A binder at this site had to cover a nonpolar patch, formed where a helix met neighbouring strands, while accommodating the acidic side chains and backbone groups beside it. The target was the eukaryotic large ribosomal subunit protein uL30m, and the binder was an antibody Fv. All structures and effects on binding described here came from computation rather than experiment.

Target sequence: MSYFRVTLLRSAIGLPRRTTDVLKALGLKKRMATVFHPVSPSVAGQIMKVKELVEVQEVDRRLTKEEVRAERRPDPGYYVEKASNEEFSENRSA

Starting design: VH: QVQLVQSGAEVKKPGASVKVSCKASGYTSELASIHWVRQAPGQGLEWMGYIMDDLGFLKYNEKFRGKATMTSDTSASTAYMELSSLRSDDTAVYYCARVDFNHGYMTYWGQGTTVTVSS VL: DIVMTQSPSTLSASVGDRVTITCKASHDISNKLAWYQQKPGKAPKLLISDATTLESGVPSRFSGSGSGTEFTLTISSLQPDDFATYFCQQRFNTKWTFGQGTKLEIK

Predicted complex (target, then binder):
Amino acid sequence: MSYFRVTLLRSAIGLPRRTTDVLKALGLKKRMATVFHPVSPSVAGQIMKVKELVEVQEVDRRLTKEEVRAERRPDPGYYVEKASNEEFSENRSA
Amino acid sequence: QVQLVQSGAEVKKPGASVKVSCKASGYTSELASIHWVRQAPGQGLEWMGYIMDDLGFLKYNEKFRGKATMTSDTSASTAYMELSSLRSDDTAVYYCARVDFNHGYMTYWGQGTTVTVSS
Amino acid sequence: DIVMTQSPSTLSASVGDRVTITCKASHDISNKLAWYQQKPGKAPKLLISDATTLESGVPSRFSGSGSGTEFTLTISSLQPDDFATYFCQQRFNTKWTFGQGTKLEIK
Repeated sequence: MSYFRVTLLRSAIGLPRRTTDVLKALGLKKRMATVFHPVSPSVAGQIMKVKELVEVQEVDRRLTKEEVRAERRPDPGYYVEKASNEEFSENRSA
Repeated sequence: QVQLVQSGAEVKKPGASVKVSCKASGYTSELASIHWVRQAPGQGLEWMGYIMDDLGFLKYNEKFRGKATMTSDTSASTAYMELSSLRSDDTAVYYCARVDFNHGYMTYWGQGTTVTVSS
Repeated sequence: DIVMTQSPSTLSASVGDRVTITCKASHDISNKLAWYQQKPGKAPKLLISDATTLESGVPSRFSGSGSGTEFTLTISSLQPDDFATYFCQQRFNTKWTFGQGTKLEIK
């Protein structure tokens, strides 16, 4: 079973209601929120409408909020934004 | 019907790079991904990964991470796969294949591109 | 990784024979399995999707069955055009894998 992992990268403040309604339907309430949806044509269509605002990956399972937070913790001794290393991502690079 | 046409055969020395292209033509209104599949001489098929340009994401088989780089040019309806630091065991036929999202399987295949790496 | 194991590796048969090729998955993959046919020097051709669905333009002598971990491709009456190599492939997870192939040869 595959899922879309979708992260909102940019604030929706000031955008048209149609765009913010799509983000709400996806469950993307604030910047850096991450949601998981089963892969389907309808979800893909919604993501296409907001693709410039989000990062998308196809993954094998949902992660909990705690697991997502754990991915964002930096290694001891320095800070690293994992989401910006797209050439190493298995499938999510703009 | 969708047709995929790949760039021609390549002969390279070890250490070089090669970039294979895969141009789509025909009716292509469906959301789709382009997959790359390798077949070494006399061997089976090996999935390398895919790119889905419309959604802005890609997936590599870990075996090819760092070796292969997949990109696309949406305006030209063309996907690319570049192999770096070629070795003799990279000698293979490289296929591209299109997977329509609503179908989910590799329905359309390019003709294959033979890459030969010889010392 | 989900390992796909085909049997037999090579199968000799005559025109008109009924042949069966088996694909075993190391994990339950539901019905997320395809069968491809490949002739020498040609790209693979999709025959069966979702374990049992015959693709458009594929002759009805081809059929697929199975679910979970064991899958079968059957050709009810071999024709000369059917001598080729056959591959199974799973799409259950995001890392797709193929079986090693079954070469169907003229006896």

Numbering is sequential along each chain; binder residues carry VH or VL, and all others are the target's. Initially, VH Leu55, VH Phe57 and VH Phe101 surrounded Phe4, while VH Tyr50 and VL Thr94 hydrogen-bonded to Glu58 and Asp60, respectively. Each candidate was built on the best design so far, called the baseline, and compared with it.

With VH p.Asp54Pro + VH p.Phe57Val, predicted affinity was far higher. Proline kept the aspartate's contact with Met48 but lost its backbone hydrogen bond to Lys51. Valine gave up Phe4 and lay along Val56, Gln57 and Glu58. Proline may have stiffened the loop or avoided burying a charge beside methionine, although neither replacement was tested alone. Both entered the baseline.

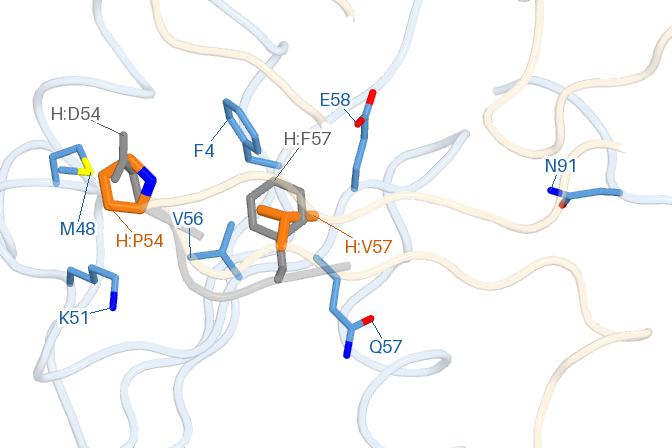
VH p.Asp54Pro + VH p.Phe57Val, with old side chains gray, new ones orange, and target residues, including Phe4, Met48, Lys51 and Val56, blue. Throughout, dashed lines are the polar contacts of just the one model drawn; the text counts only contacts that most of the models share.

VH p.Val57Ile + VL p.Phe92Tyr came out ahead in the prediction and was carried forward. Isoleucine, one carbon larger than valine, reached Phe4 and retained Val56 while leaving Gln57 and Glu58. The tyrosine grazed Met1, where the baseline's phenylalanine had made no lasting contact. Better nonpolar coverage was a plausible contribution.

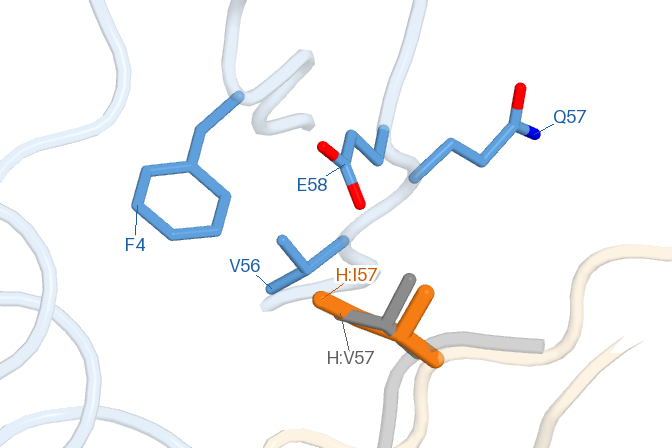
VH p.Val57Ile beside Phe4, Val56, Gln57 and Glu58.

VL p.Tyr92Asp + VL p.Thr94Leu left predicted affinity about the same, so the baseline stood. Aspartate brushed Asp60 instead of Met1. Leucine lost threonine's hydrogen bonds to Asp60 but still rested against Glu58, Val59 and Asp60, and added Ser2. The binder shifted, gaining contacts through VH Leu31 and VH Met52 while losing some through VH Phe101. New packing may have offset the missing bonds.

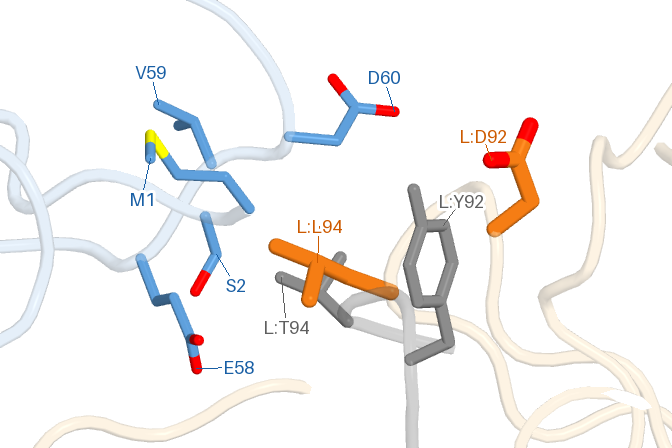
VL p.Tyr92Asp + VL p.Thr94Leu with Met1, Ser2, Glu58, Val59 and Asp60.

The candidate VH p.Ile57Leu + VL p.His27Gln finished roughly level in the prediction and was not retained. Despite a shifted pose, leucine covered Phe4 and Val56 as its isomer had, and also met Gln57. VL position 27 did not engage the target with either side chain.

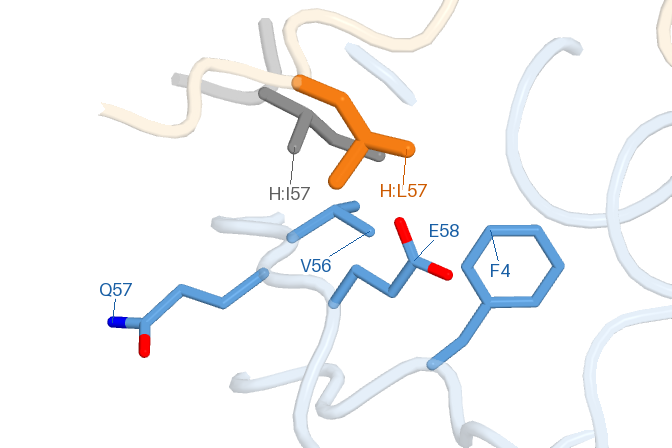
VH p.Ile57Leu near Phe4, Val56, Gln57 and Glu58.

Predicted affinity was far lower for VH p.Tyr50Glu + VL p.Thr94Ala. Where tyrosine had hydrogen-bonded to Glu58, glutamate brought a second negative charge close to it. Alanine kept only a faint contact with Asp60, without threonine's bonds or packing, and VH Phe101 left Phe4 and Ala44 as the binder moved. Repulsion and lost contacts probably both mattered, and the pair was discarded.

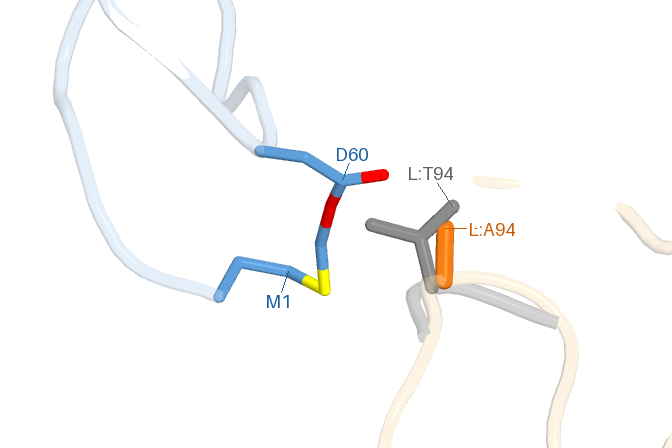
VL p.Thr94Ala with Met1 and Asp60, the old binder superimposed on the new pose.

VH p.Leu55Ile + VL p.Tyr92Arg came out behind in the prediction and was dropped. Isoleucine retained Phe4 and Met48 but exchanged Ile47 for Ala44, while arginine, like tyrosine, only skimmed Met1. Branching nearer the backbone may have fitted the helix less well, though these modest contact changes did not settle the cause.

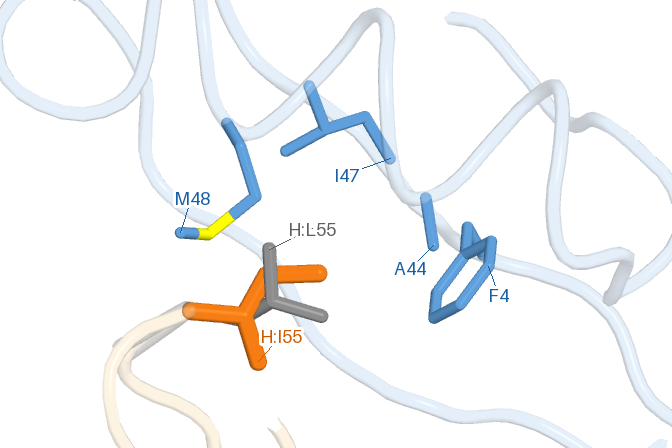
VH p.Leu55Ile among Phe4, Ala44, Ile47 and Met48.

For VH p.Leu31Phe + VH p.Leu55Tyr, predicted affinity was much lower, and both leucines stayed. In the baseline, VH Leu31 just reached Ala44, and VH Leu55 sat against Phe4, Ile47 and Met48. Two aromatic rings might have crowded this patch, but the candidate could not be placed reliably, so its contacts were unknown.

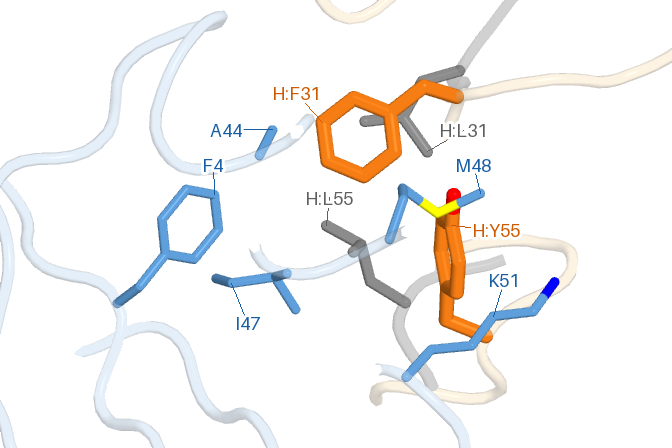
VH p.Leu31Phe + VH p.Leu55Tyr overlaid on the baseline pose, with Phe4, Ala44, Ile47, Met48 and Lys51.

VH p.Tyr50Asn + VH p.Leu55Ile fell behind the baseline in the prediction and was set aside. The shorter asparagine scarcely reached Glu58 and lost the hydrogen bond. Isoleucine again traded Ile47 for Ala44, this time adding a backbone hydrogen bond to Lys51. In the altered pose VH Leu31 gained contacts, while VH Pro54 left Met48 and VH Phe101 left Phe4 and Ala44. The gains apparently did not cover the losses.

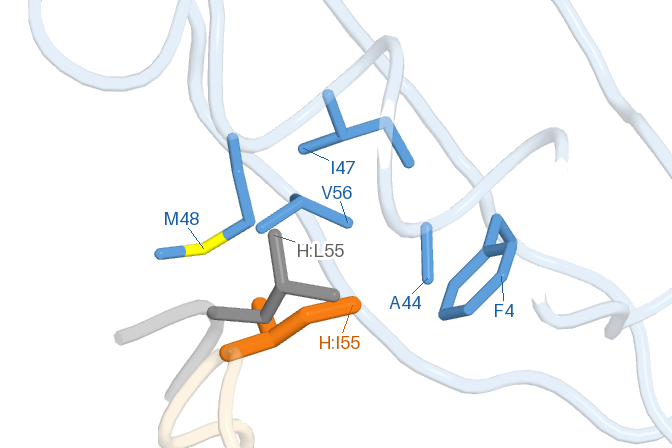
VH p.Leu55Ile with Phe4, Ala44, Ile47, Met48 and Val56.

With VH p.Ile57Tyr + VL p.Asn93Gln, predicted affinity was higher, and this candidate became the baseline. Tyrosine left isoleucine's partners, Phe4 and Val56, to lie along Gln57 and Glu58 and hydrogen-bond to the Glu58 backbone. Glutamine, like asparagine, only grazed Asp60. The binder also repositioned, so that VH Leu31 took over Phe4, Ile47 and Met48 from VH Leu55. The advantage plausibly came from adding a polar anchor while keeping the nonpolar patch covered.

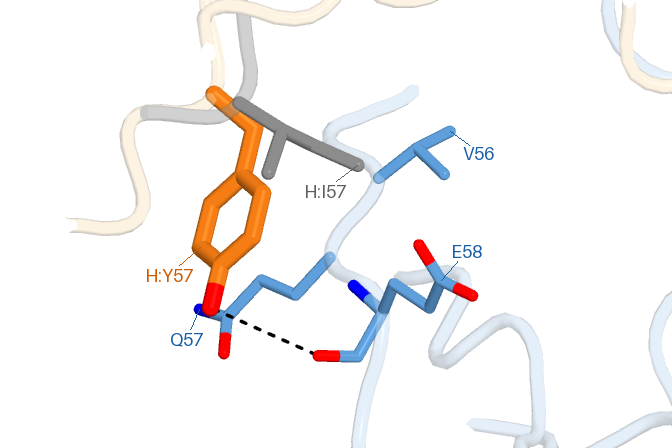
VH p.Ile57Tyr with Val56, Gln57 and Glu58, the old binder superimposed on the new pose.

VL p.Arg91Met + VL p.Gln93His came out far behind in the prediction and was not kept. Methionine lost arginine's light contacts with Ser2 and Val39, whereas histidine pressed more closely on Asp60. In the other chain, VH Tyr57 lost both its packing and its hydrogen bond at Glu58. That indirect loss may have contributed, as may removing a positive charge from a loop facing acidic residues.

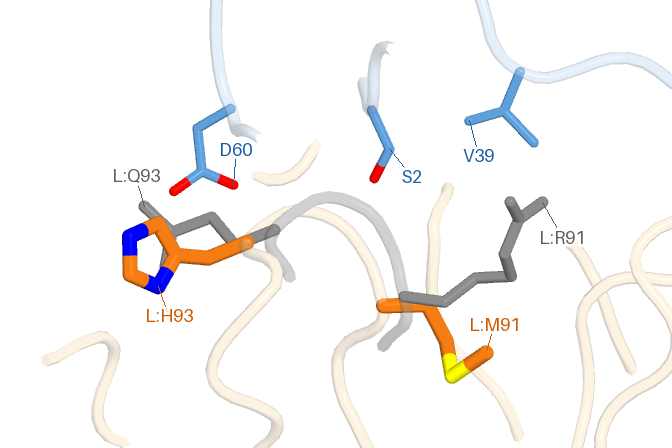
VL p.Arg91Met + VL p.Gln93His near Ser2, Val39 and Asp60.

Lower predicted affinity followed VH p.Tyr57Ile + VH p.His103Ser, leaving the baseline unchanged. Isoleucine contacted Phe4, Val56 and Gln57, but the bond to the Glu58 backbone was gone, and a shift took VH Leu31 off Met48. Since neither residue at VH position 103 engaged the target, the result supported a role for the tyrosine without isolating it.

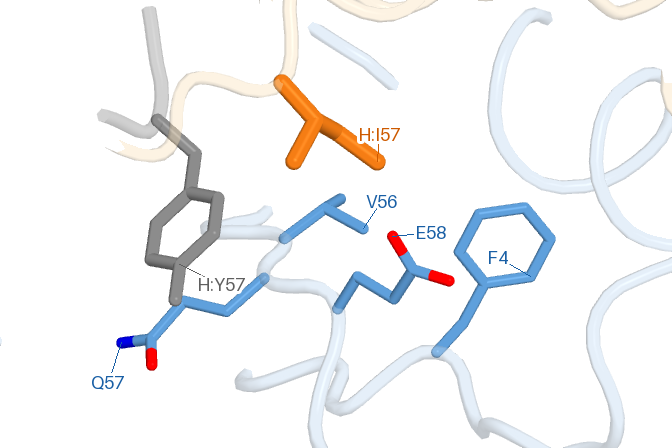
VH p.Tyr57Ile beside Phe4, Val56, Gln57 and Glu58.

The pair VH p.Leu31Gly + VH p.Asn102Asp gave far lower predicted affinity and was discarded. Glycine, lacking a side chain, surrendered leucine's contacts with Phe4, Ala44, Ile47 and Met48. Aspartate rested on Pro41 just as asparagine had. The binder moved, and VH Tyr57 lost its hydrogen bond. Removing the leucine seemed the likelier cause, although a cost from the new charge could not be excluded.

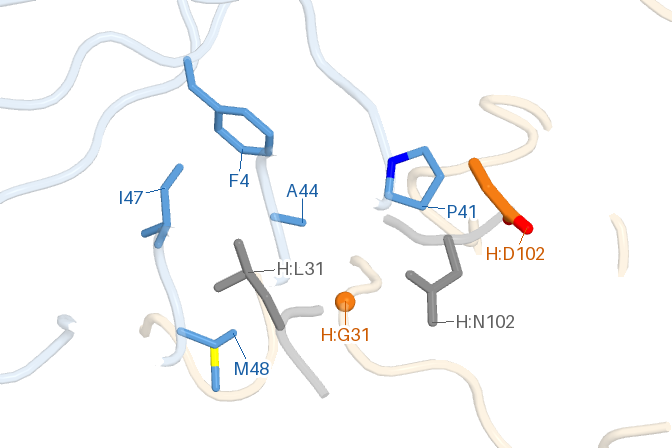
VH p.Leu31Gly + VH p.Asn102Asp with Phe4, Pro41, Ala44, Ile47 and Met48.

VL p.Tyr92Ile + VL p.Thr94His ended far behind in the prediction, and the baseline held. VL Tyr92 had by then settled against Met1 with a hydrogen bond between their backbones; isoleucine lost both interactions and merely brushed Asp60. Histidine hydrogen-bonded to Asp60 and the Val59 backbone, but lacked threonine's packing and backbone bond at Asp60. VH Leu31 also slipped off Met48 as the pose changed. Histidine's bonds apparently could not compensate for the wider disturbance.

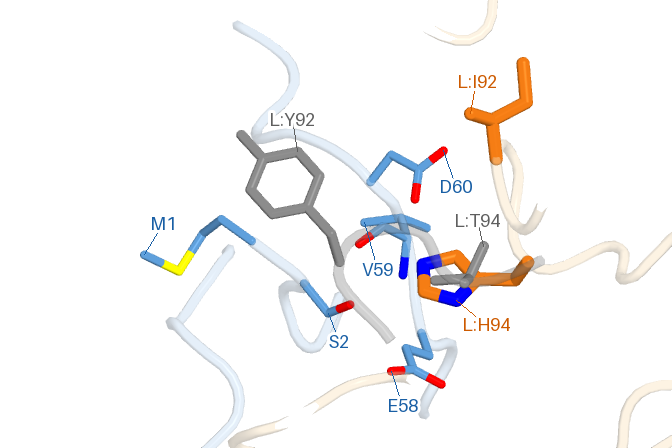
VL p.Tyr92Ile + VL p.Thr94His with Met1, Ser2, Glu58, Val59 and Asp60.

Predicted affinity was much lower with VH p.Tyr50Thr + VH p.Tyr57Phe, so both tyrosines remained. They had each hydrogen-bonded to Glu58. Threonine is far shorter and phenylalanine has no hydroxyl, so both bonds may have been lost, but no dependable pose was available to confirm this.

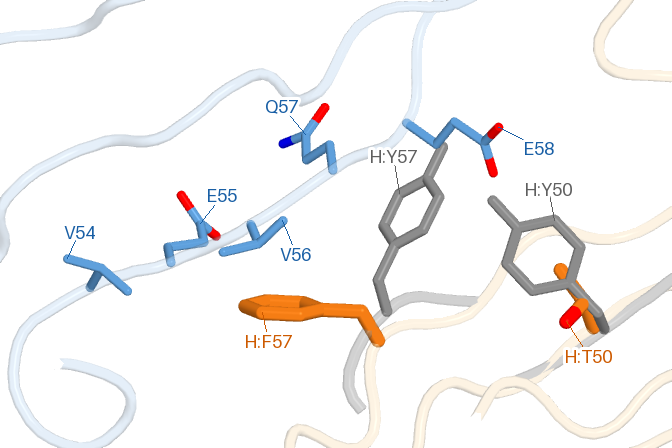
VH p.Tyr50Thr + VH p.Tyr57Phe overlaid on the baseline pose, with target residues Val54 through Glu58.

VH p.Pro54Trp + VL p.Thr94His came out far behind in the prediction and was not adopted. Proline had rested on Met48, and threonine along Glu58, Val59 and Asp60. Larger rings could have obstructed either spot, but the modelled complex was too uncertain to explain the result.

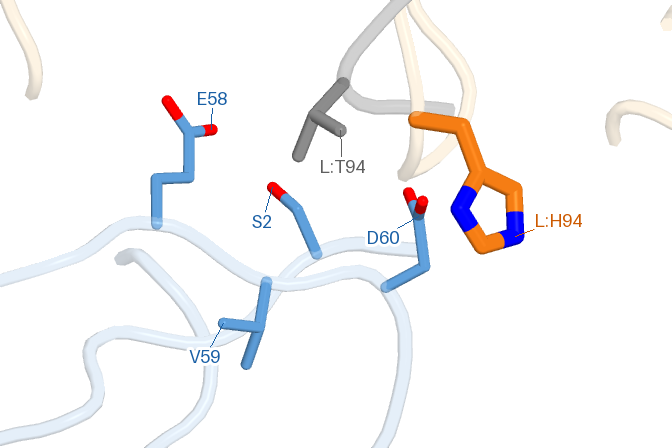
VL p.Thr94His overlaid on the baseline pose, with Ser2, Glu58, Val59 and Asp60.

The best design overall differed from the start by VH p.Asp54Pro + VH p.Phe57Tyr + VL p.Phe92Tyr + VL p.Asn93Gln, and its predicted affinity was far higher, with a confidently modelled interface.

Final design: VH: QVQLVQSGAEVKKPGASVKVSCKASGYTSELASIHWVRQAPGQGLEWMGYIMDPLGYLKYNEKFRGKATMTSDTSASTAYMELSSLRSDDTAVYYCARVDFNHGYMTYWGQGTTVTVSS VL: DIVMTQSPSTLSASVGDRVTITCKASHDISNKLAWYQQKPGKAPKLLISDATTLESGVPSRFSGSGSGTEFTLTISSLQPDDFATYFCQQRYQTKWTFGQGTKLEIK

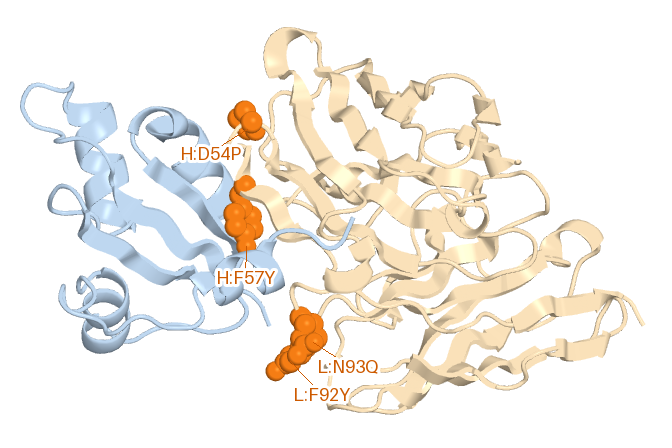
The whole final complex, with the target pale blue, the binder pale orange, and side chains differing from the start as orange spheres.

Taken together, the predictions favored nonpolar coverage of the patch, flanked by hydrogen bonds. A medium aliphatic side chain, VH Leu31, covered Phe4 and the helix, supported by the compact VH Pro54 on Met48, VH Met52 and VH Leu55 on Val56, and the aromatic VH Phe101 on Phe4 and Val39. At Glu58 they favored long, neutral hydrogen-bonding side chains, VH Tyr50 and VH Tyr57. VL Tyr92 held Met1 and the small, polar VL Thr94 held Asp60, although aspartate and leucine at these respective positions were tolerated together on an earlier baseline.

The predictions disfavored candidates that placed an acid against Glu58, shortened VH Tyr50, stripped the side chain from VH Leu31, replaced VH Leu55 or VL Arg91, or put bulky rings against the helix or at VL position 94. Because every candidate carried two replacements, each of these single-position preferences remained an inference.